Fitting a nanobody to an EthD domain

The target is an EthD domain-containing protein from Sphingomonadaceae. Its site combines a helical surface with neighbouring strands and a loop, and the binder is a 117-residue nanobody.

Target sequence: MMFKVMWLMKRKAGTSMQDLIDYYESTHSVLGAKLFKENNFRPVKYMRKYLHPMGDPMSEGENSRETEPEYDVAMEMWFHSREDFDRLVEFASSEAVADMIIADERRFLDRERRAVFILEEHETHFG

Starting nanobody: QVQLVESGGGLVQPGGSLRLSCAASRSILFIYEVGWYRQAPGKERESVASHRGGSPPNYADSVKGRFTISRDNAKNTVYLQMNSLKPEDTAVYYCTTRSLMGDSDSWGQGTQVTVSS

Predicted starting complex, target first:
């Protein structure tokens, strides 16, 4: 059974969605993948899901005004076990690694606007 | 925002022991640094113990060998075991945390420890 974690995150004020995508994909995710590889961490998945607003299709036909979304990206990591996730968090919490992650996140994220969830999935199979 | 509540303080004789607890309102899994500070009347707040994941704990010289910081992520609690207490350990003790998930430090309201002879 997979252990799945999702982070919801907001981009740094004054930046565009494209700025977020560019930095996260070219720099931050590359840093993360390198740290995983060099330290023998092997998440099953490391995914960034960028959240592009769309109107609520259940609206009465009034333009569903694009409001400023609470979050811009849902990042997921999947692990074989909770223990693997806990090991990664402990590594990320070491002095040098925590400082590096925090400094890099400050370049493109609003670190005060995020939420993290353990995912419980229920699926309907369509034959 | 994590809310921190300290407990376990009290009046104890020199040479005695106390265990301070710091209960967090949410999971402390993403807390990369936990710490204990103390402040005696009329004095500056000082660091007593701290611990970043993956590194040994750090202790003030005045408490090394006597105090032990620890944490239990399942119980969302940080601890300070205080042995061989001395009158100079009398202070209000504060629990602190720093999170991977935010920029603000969290602090409890403190618990009084009084060591009297």

All structures and outcomes here come from computation, and none is measured by experiment. Numbering runs sequentially along each chain, not by an antibody scheme. Mutations are always in the binder, and the residues they contact are the target's. Each variant is built on, and compared with, the best so far, called the working design.

Q: In CDR1, F30 rests against target W7, F85, V89 and V116. In CDR2, G53 hydrogen-bonds to S94, backbone to backbone. Should F30->Y with G53->K be avoided?

A: Yes, predicted binding drops, and the starting design stays. The variant has no reliable placement on the target. A hydroxyl may be unwelcome in the hydrophobic patch around F30, though this pair alone cannot assign blame.

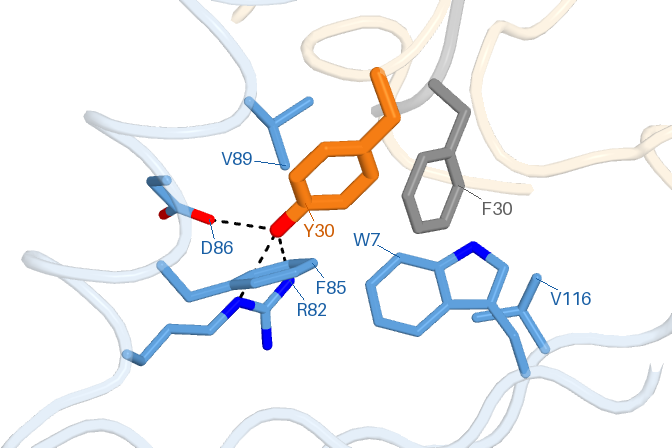
F30->Y beside target W7, F85, V89 and V116, with the old side chain gray, the new one orange and target residues blue. In every panel, a dashed line is a polar contact in that particular model; some don't hold up in repeat predictions, and the text doesn't count them.

Q: Y32 in CDR1 touches S93, A98 and I102, and S55 grazes E95. L100 in CDR3 contacts A92 and A98, its backbone bonding to R111. With Y32->F, S55->R and L100->F, does the binder become less sticky?

A: Yes, it is predicted to be far less sticky and is set aside. No dependable binding mode emerges. A rigid ring at 100 may fit poorly against the helical surface, but the other mutations could also matter.

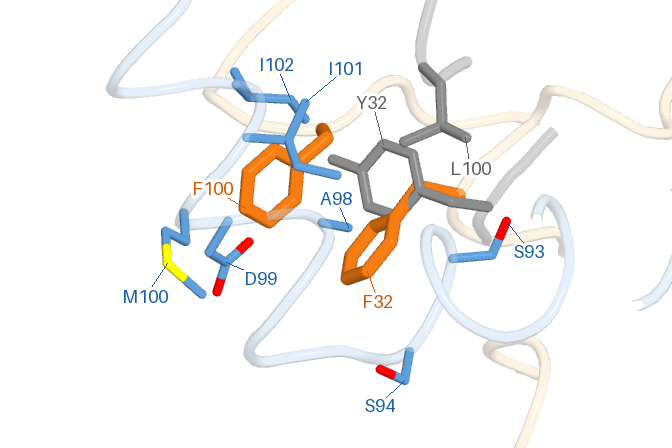
L100->F and Y32->F, superimposed on the earlier design, near target S93, A98, I101 and I102.

Q: In CDR3, S99 brushes R111, while D103 forms salt bridges with R106 and R111 and a backbone hydrogen bond to E112. Does S99->D with D103->E help or hurt?

A: It hurts badly in the prediction, which finds no convincing complex, so nothing is kept. Glutamate preserves the charge but reaches farther, perhaps misaligning the salt bridges. Added negative charge near target E112 is another possibility.

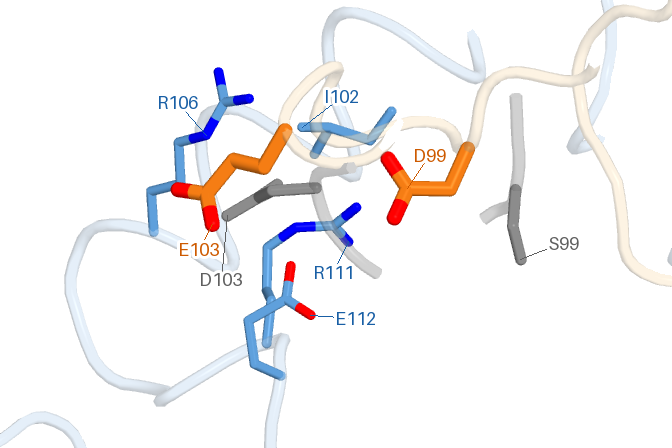
D103->E and S99->D, superimposed on the earlier design, near target R106, R111 and E112.

Q: G53 has its backbone bond to S94. M101 in CDR3 lies against W7, R114 and V116, its backbone bonding to R114. After G53->K and M101->L, does the binder attach better?

A: Yes, it is predicted to attach better, and this becomes the working design. K53 forms a salt bridge with E90, touches S93 and makes a backbone bond with E95. L101 keeps the R114 and V116 contacts but loses W7, while the CDR1 contacts with the hydrophobic patch thin out. The new charge pair plausibly helps, though neither mutation is tested alone. Since K53 is tolerated here, F30->Y becomes the likelier culprit in the first variant.

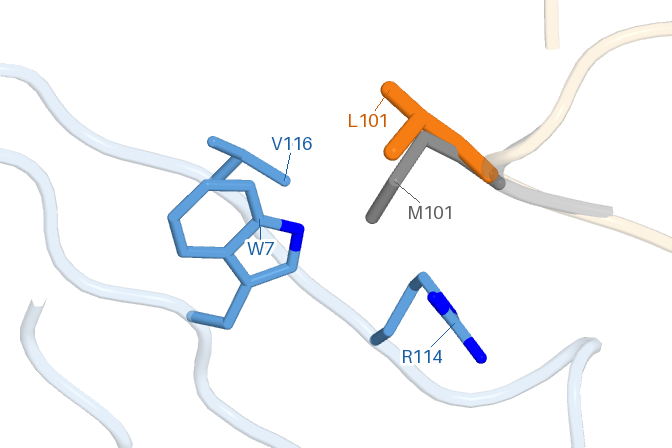
M101->L beside target W7, R114 and V116.

Q: S99 skims R111, L101 sits against R114 and V116, and the backbone of G102 bonds to R111. Should S99->N, L101->G and G102->Y together be avoided?

A: Yes, predicted binding drops sharply, and the working design stands. The binder's position is uncertain. Glycine at 101 removes a hydrophobic side chain and loosens the loop, which may explain the loss.

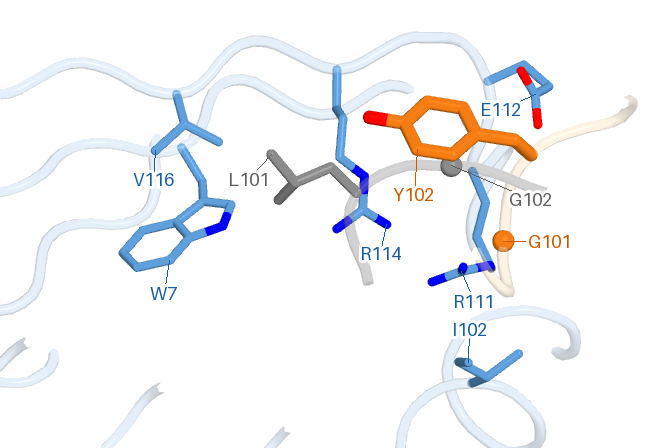
G102->Y and L101->G, superimposed on the earlier design, near target R111, E112, R114 and V116.

Q: D103 pairs with R106 and R111, and the backbone of S104 bonds to E112. With D103->Y and S104->N, does the binder become less sticky?

A: Yes, far less sticky by prediction, so both are dropped. No trustworthy arrangement appears. Tyrosine cannot make aspartate's salt bridges, a likely cost beside the target's arginines, although N104 may contribute.

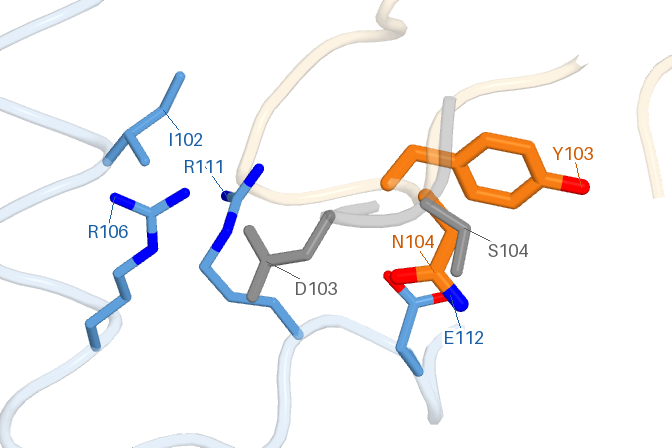
D103->Y and S104->N, superimposed on the earlier design, near target R106, R111 and E112.

Q: L101 leans on R114 and V116, and G102 meets R111 through its backbone. Does L101->A with G102->I help or hurt?

A: It hurts greatly in the model and is discarded. The complex is poorly defined. Alanine is probably too short to replace leucine's packing, and branched isoleucine may also strain the loop.

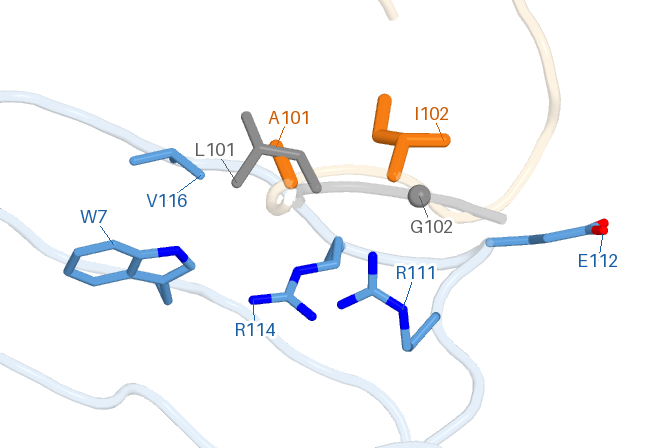
L101->A and G102->I near target R111, E112, R114 and V116.

Q: I31 in CDR1 only grazes S93, and G102 has its backbone bond to R111. After I31->H and G102->Q, does the binder attach better?

A: No, it is predicted to attach about as before, and the working design is unchanged. H31 finds no lasting partner, Q102 keeps the backbone bond, and F30 regains W7. Position 102 apparently has room for a side chain, but glutamine adds no contact.

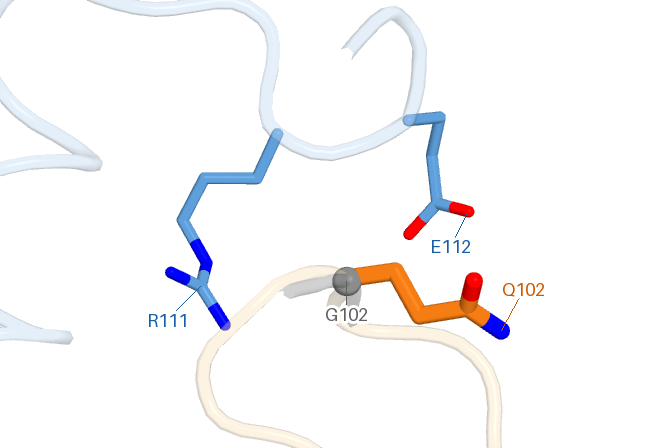
G102->Q beside target R111 and E112.

Q: Y32 lies against S93, A98 and I102, while G102 bonds to R111. Should Y32->I with G102->Y be avoided?

A: No, it boosts predicted binding and becomes the working design. I32 keeps S93 and A98 but loses target I102. Y102 retains the R111 bond, lies against E112 and R114, and hydrogen-bonds to the R114 backbone. Nearby, L29 regains F85, F30 regains W7, and L100 trades S93 for I101.

The tyrosine plausibly covers surface that glycine leaves bare, though I32 may share the credit. The earlier loss with Y102 probably reflects its companion mutations.

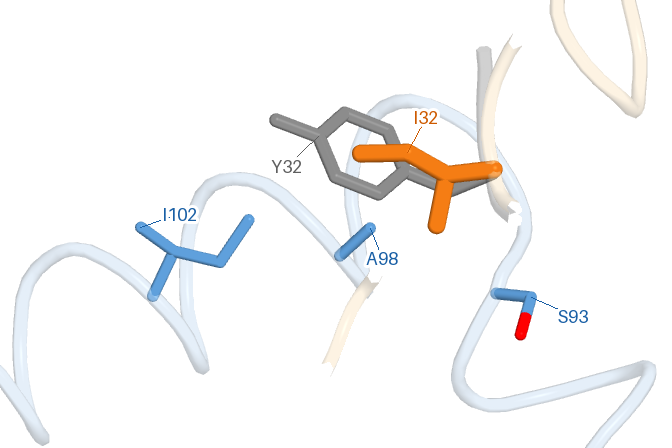
Y32->I beside target S93, A98 and I102.

Q: I32 touches S93 and A98, S55 now hydrogen-bonds to E95, and L101 contacts R114 and V116. With I32->F, S55->P and L101->R, does the binder become less sticky?

A: Yes, it is expected to be much less sticky, and none of these is kept. The model cannot place it with confidence. Arginine at 101 would put positive charge beside target R114, and proline lacks serine's hydrogen-bonding hydroxyl. Either could contribute, as could F32.

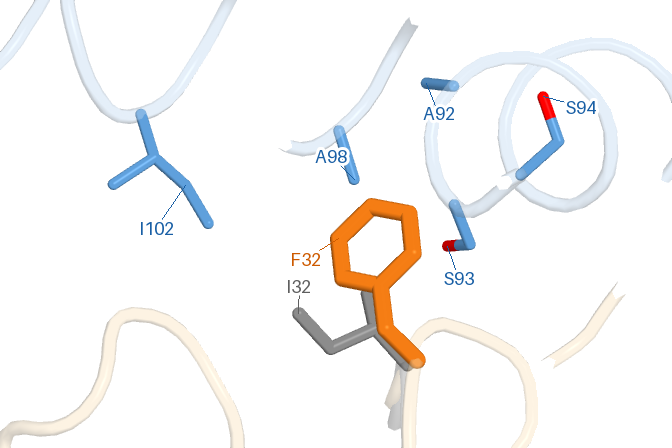
I32->F, superimposed on the earlier design, near target A92, S93, A98 and I102.

Q: L100 nestles among A92, A98, I101 and I102, and Y102 lies along E112 and R114. Does L100->I with Y102->T help or hurt?

A: It hurts predicted binding, so the working design remains. I100 keeps leucine's partners. T102 holds the backbone bond to R111 and hydrogen-bonds to E112, but loses the ring's packing and the bond to R114. That loss is the likelier cause, although isoleucine's shape could matter too.

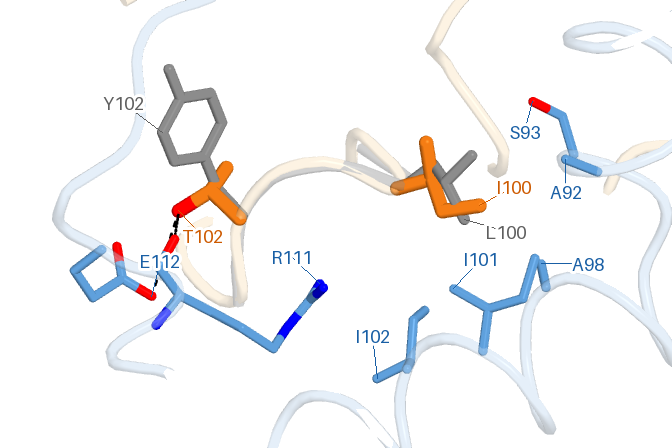
L100->I and Y102->T near target A92, A98, I101, I102, R111 and E112.

Q: K53 pairs with E90, touches S93 and has a backbone bond to E95, which S55 also hydrogen-bonds. After K53->Y and S55->H, does the binder attach better?

A: No, it is predicted to attach less well and is not adopted. Y53 contacts E90 and S93, but a hydrogen bond replaces the salt bridge. H55 still bonds to E95, while binder residues 52 and 53 lose their bonds to its backbone. This acidic stretch seems to prefer a positive partner.

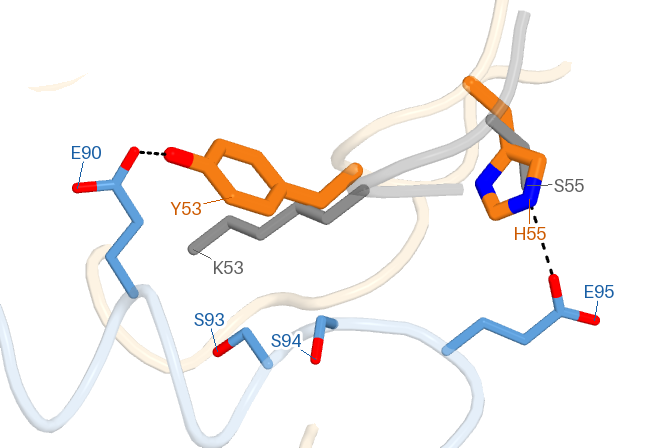
K53->Y and S55->H near target E90, S93 and E95.

Q: G54 in CDR2 brushes E95, L100 sits against the helical surface, and L101 against R114 and V116. Should G54->R, L100->V and L101->D together be avoided?

A: Yes, predicted binding falls steeply, and the variant is dropped. The binder moves elsewhere: R54 forms a salt bridge with D22, V100 touches D19, Y23, R107 and F108, and D101 touches R107. Shrinking one leucine and charging the other probably undermines the original site, and the new contacts do not compensate.

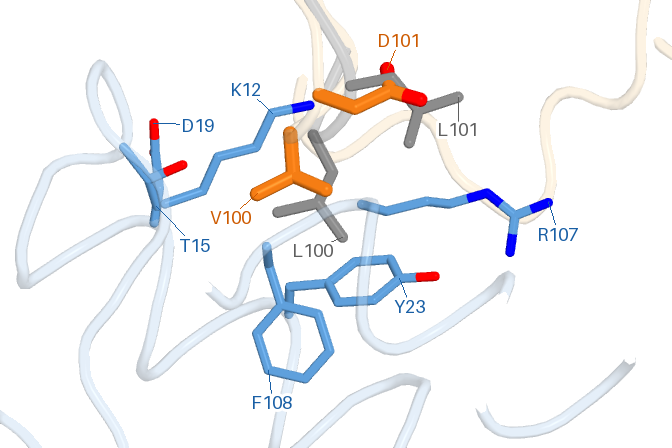
L100->V and L101->D, with the two binders superimposed, near target D19, Y23, R107 and F108.

Q: L29 in CDR1 contacts F85, D86, V89 and E90. R52 in CDR2 pairs with D99 and bonds to the E95 backbone. L100 touches A92, A98, I101 and I102. With L29->R, R52->H and L100->F, does the binder become less sticky?

A: Yes, far less sticky in the prediction, and the working design holds. No credible complex forms. The variant puts charge by the hydrophobic patch, probably forfeits a salt bridge and enlarges residue 100, and these effects cannot be separated.

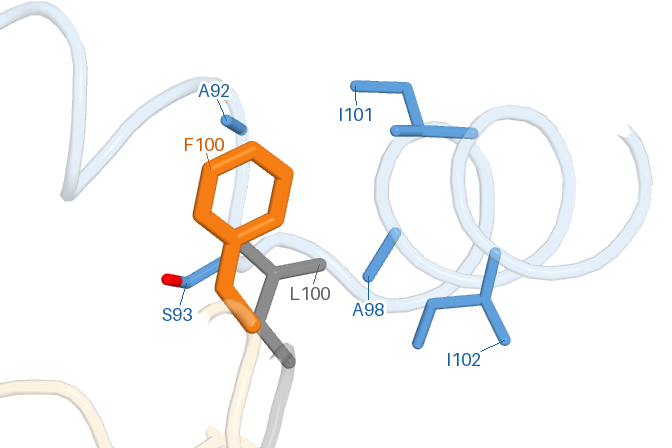
L100->F near target A92, A98, I101 and I102.

Q: I31 in CDR1, P56 in CDR2 and D105 in CDR3 have no persistent contact with the target. Do I31->V, P56->S and D105->P together help or hurt?

A: They help predicted binding and enter the working design. None of the new residues touches the target consistently either, so their contacts do not explain the gain. An effect on loop shape is possible.

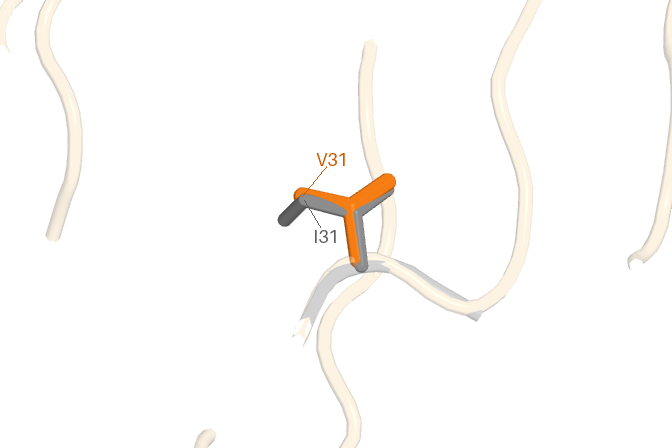
I31->V, with no target residue close enough to be drawn.

This last variant is the best overall, with a confidently modelled interface and far better predicted binding than the start. It carries I31->V, Y32->I, G53->K, P56->S, M101->L, G102->Y and D105->P.

Final nanobody: QVQLVESGGGLVQPGGSLRLSCAASRSILFVIEVGWYRQAPGKERESVASHRKGSSPNYADSVKGRFTISRDNAKNTVYLQMNSLKPEDTAVYYCTTRSLLYDSPSWGQGTQVTVSS

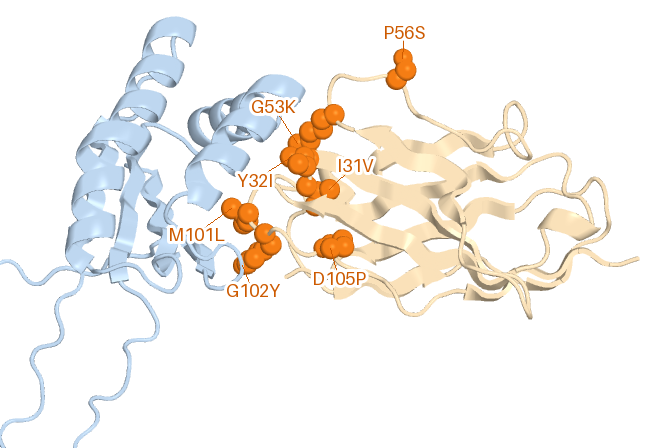
The final complex, target pale blue and binder pale orange, with side chains that differ from the start as orange spheres.

For this target, the predictions favor hydrophobic packing flanked by matched charges. Binder L29 and F30 cover the patch around target F85 and V89, with I32 against S93 and A98. CDR2 suits positive side chains, R52 for target D99 and K53 for E90, with a small hydrogen-bonding S55 for E95.

In CDR3, the predictions favor leucines at 100 and 101, facing the helical surface and target V116 respectively, a tyrosine at 102 along E112 and R114, and a short acid at 103 for R106 and R111. Backbone bonds from binder residues 100 to 104 to target R111, E112 and R114 are worth preserving.

The predictions disfavor variants with added polarity at 29 or 30, phenylalanine at 32 or 100, tiny or charged residues at 101, or disturbed salt bridges at 52, 53 or 103. Because every variant combines mutations, these single-position preferences remain inferences.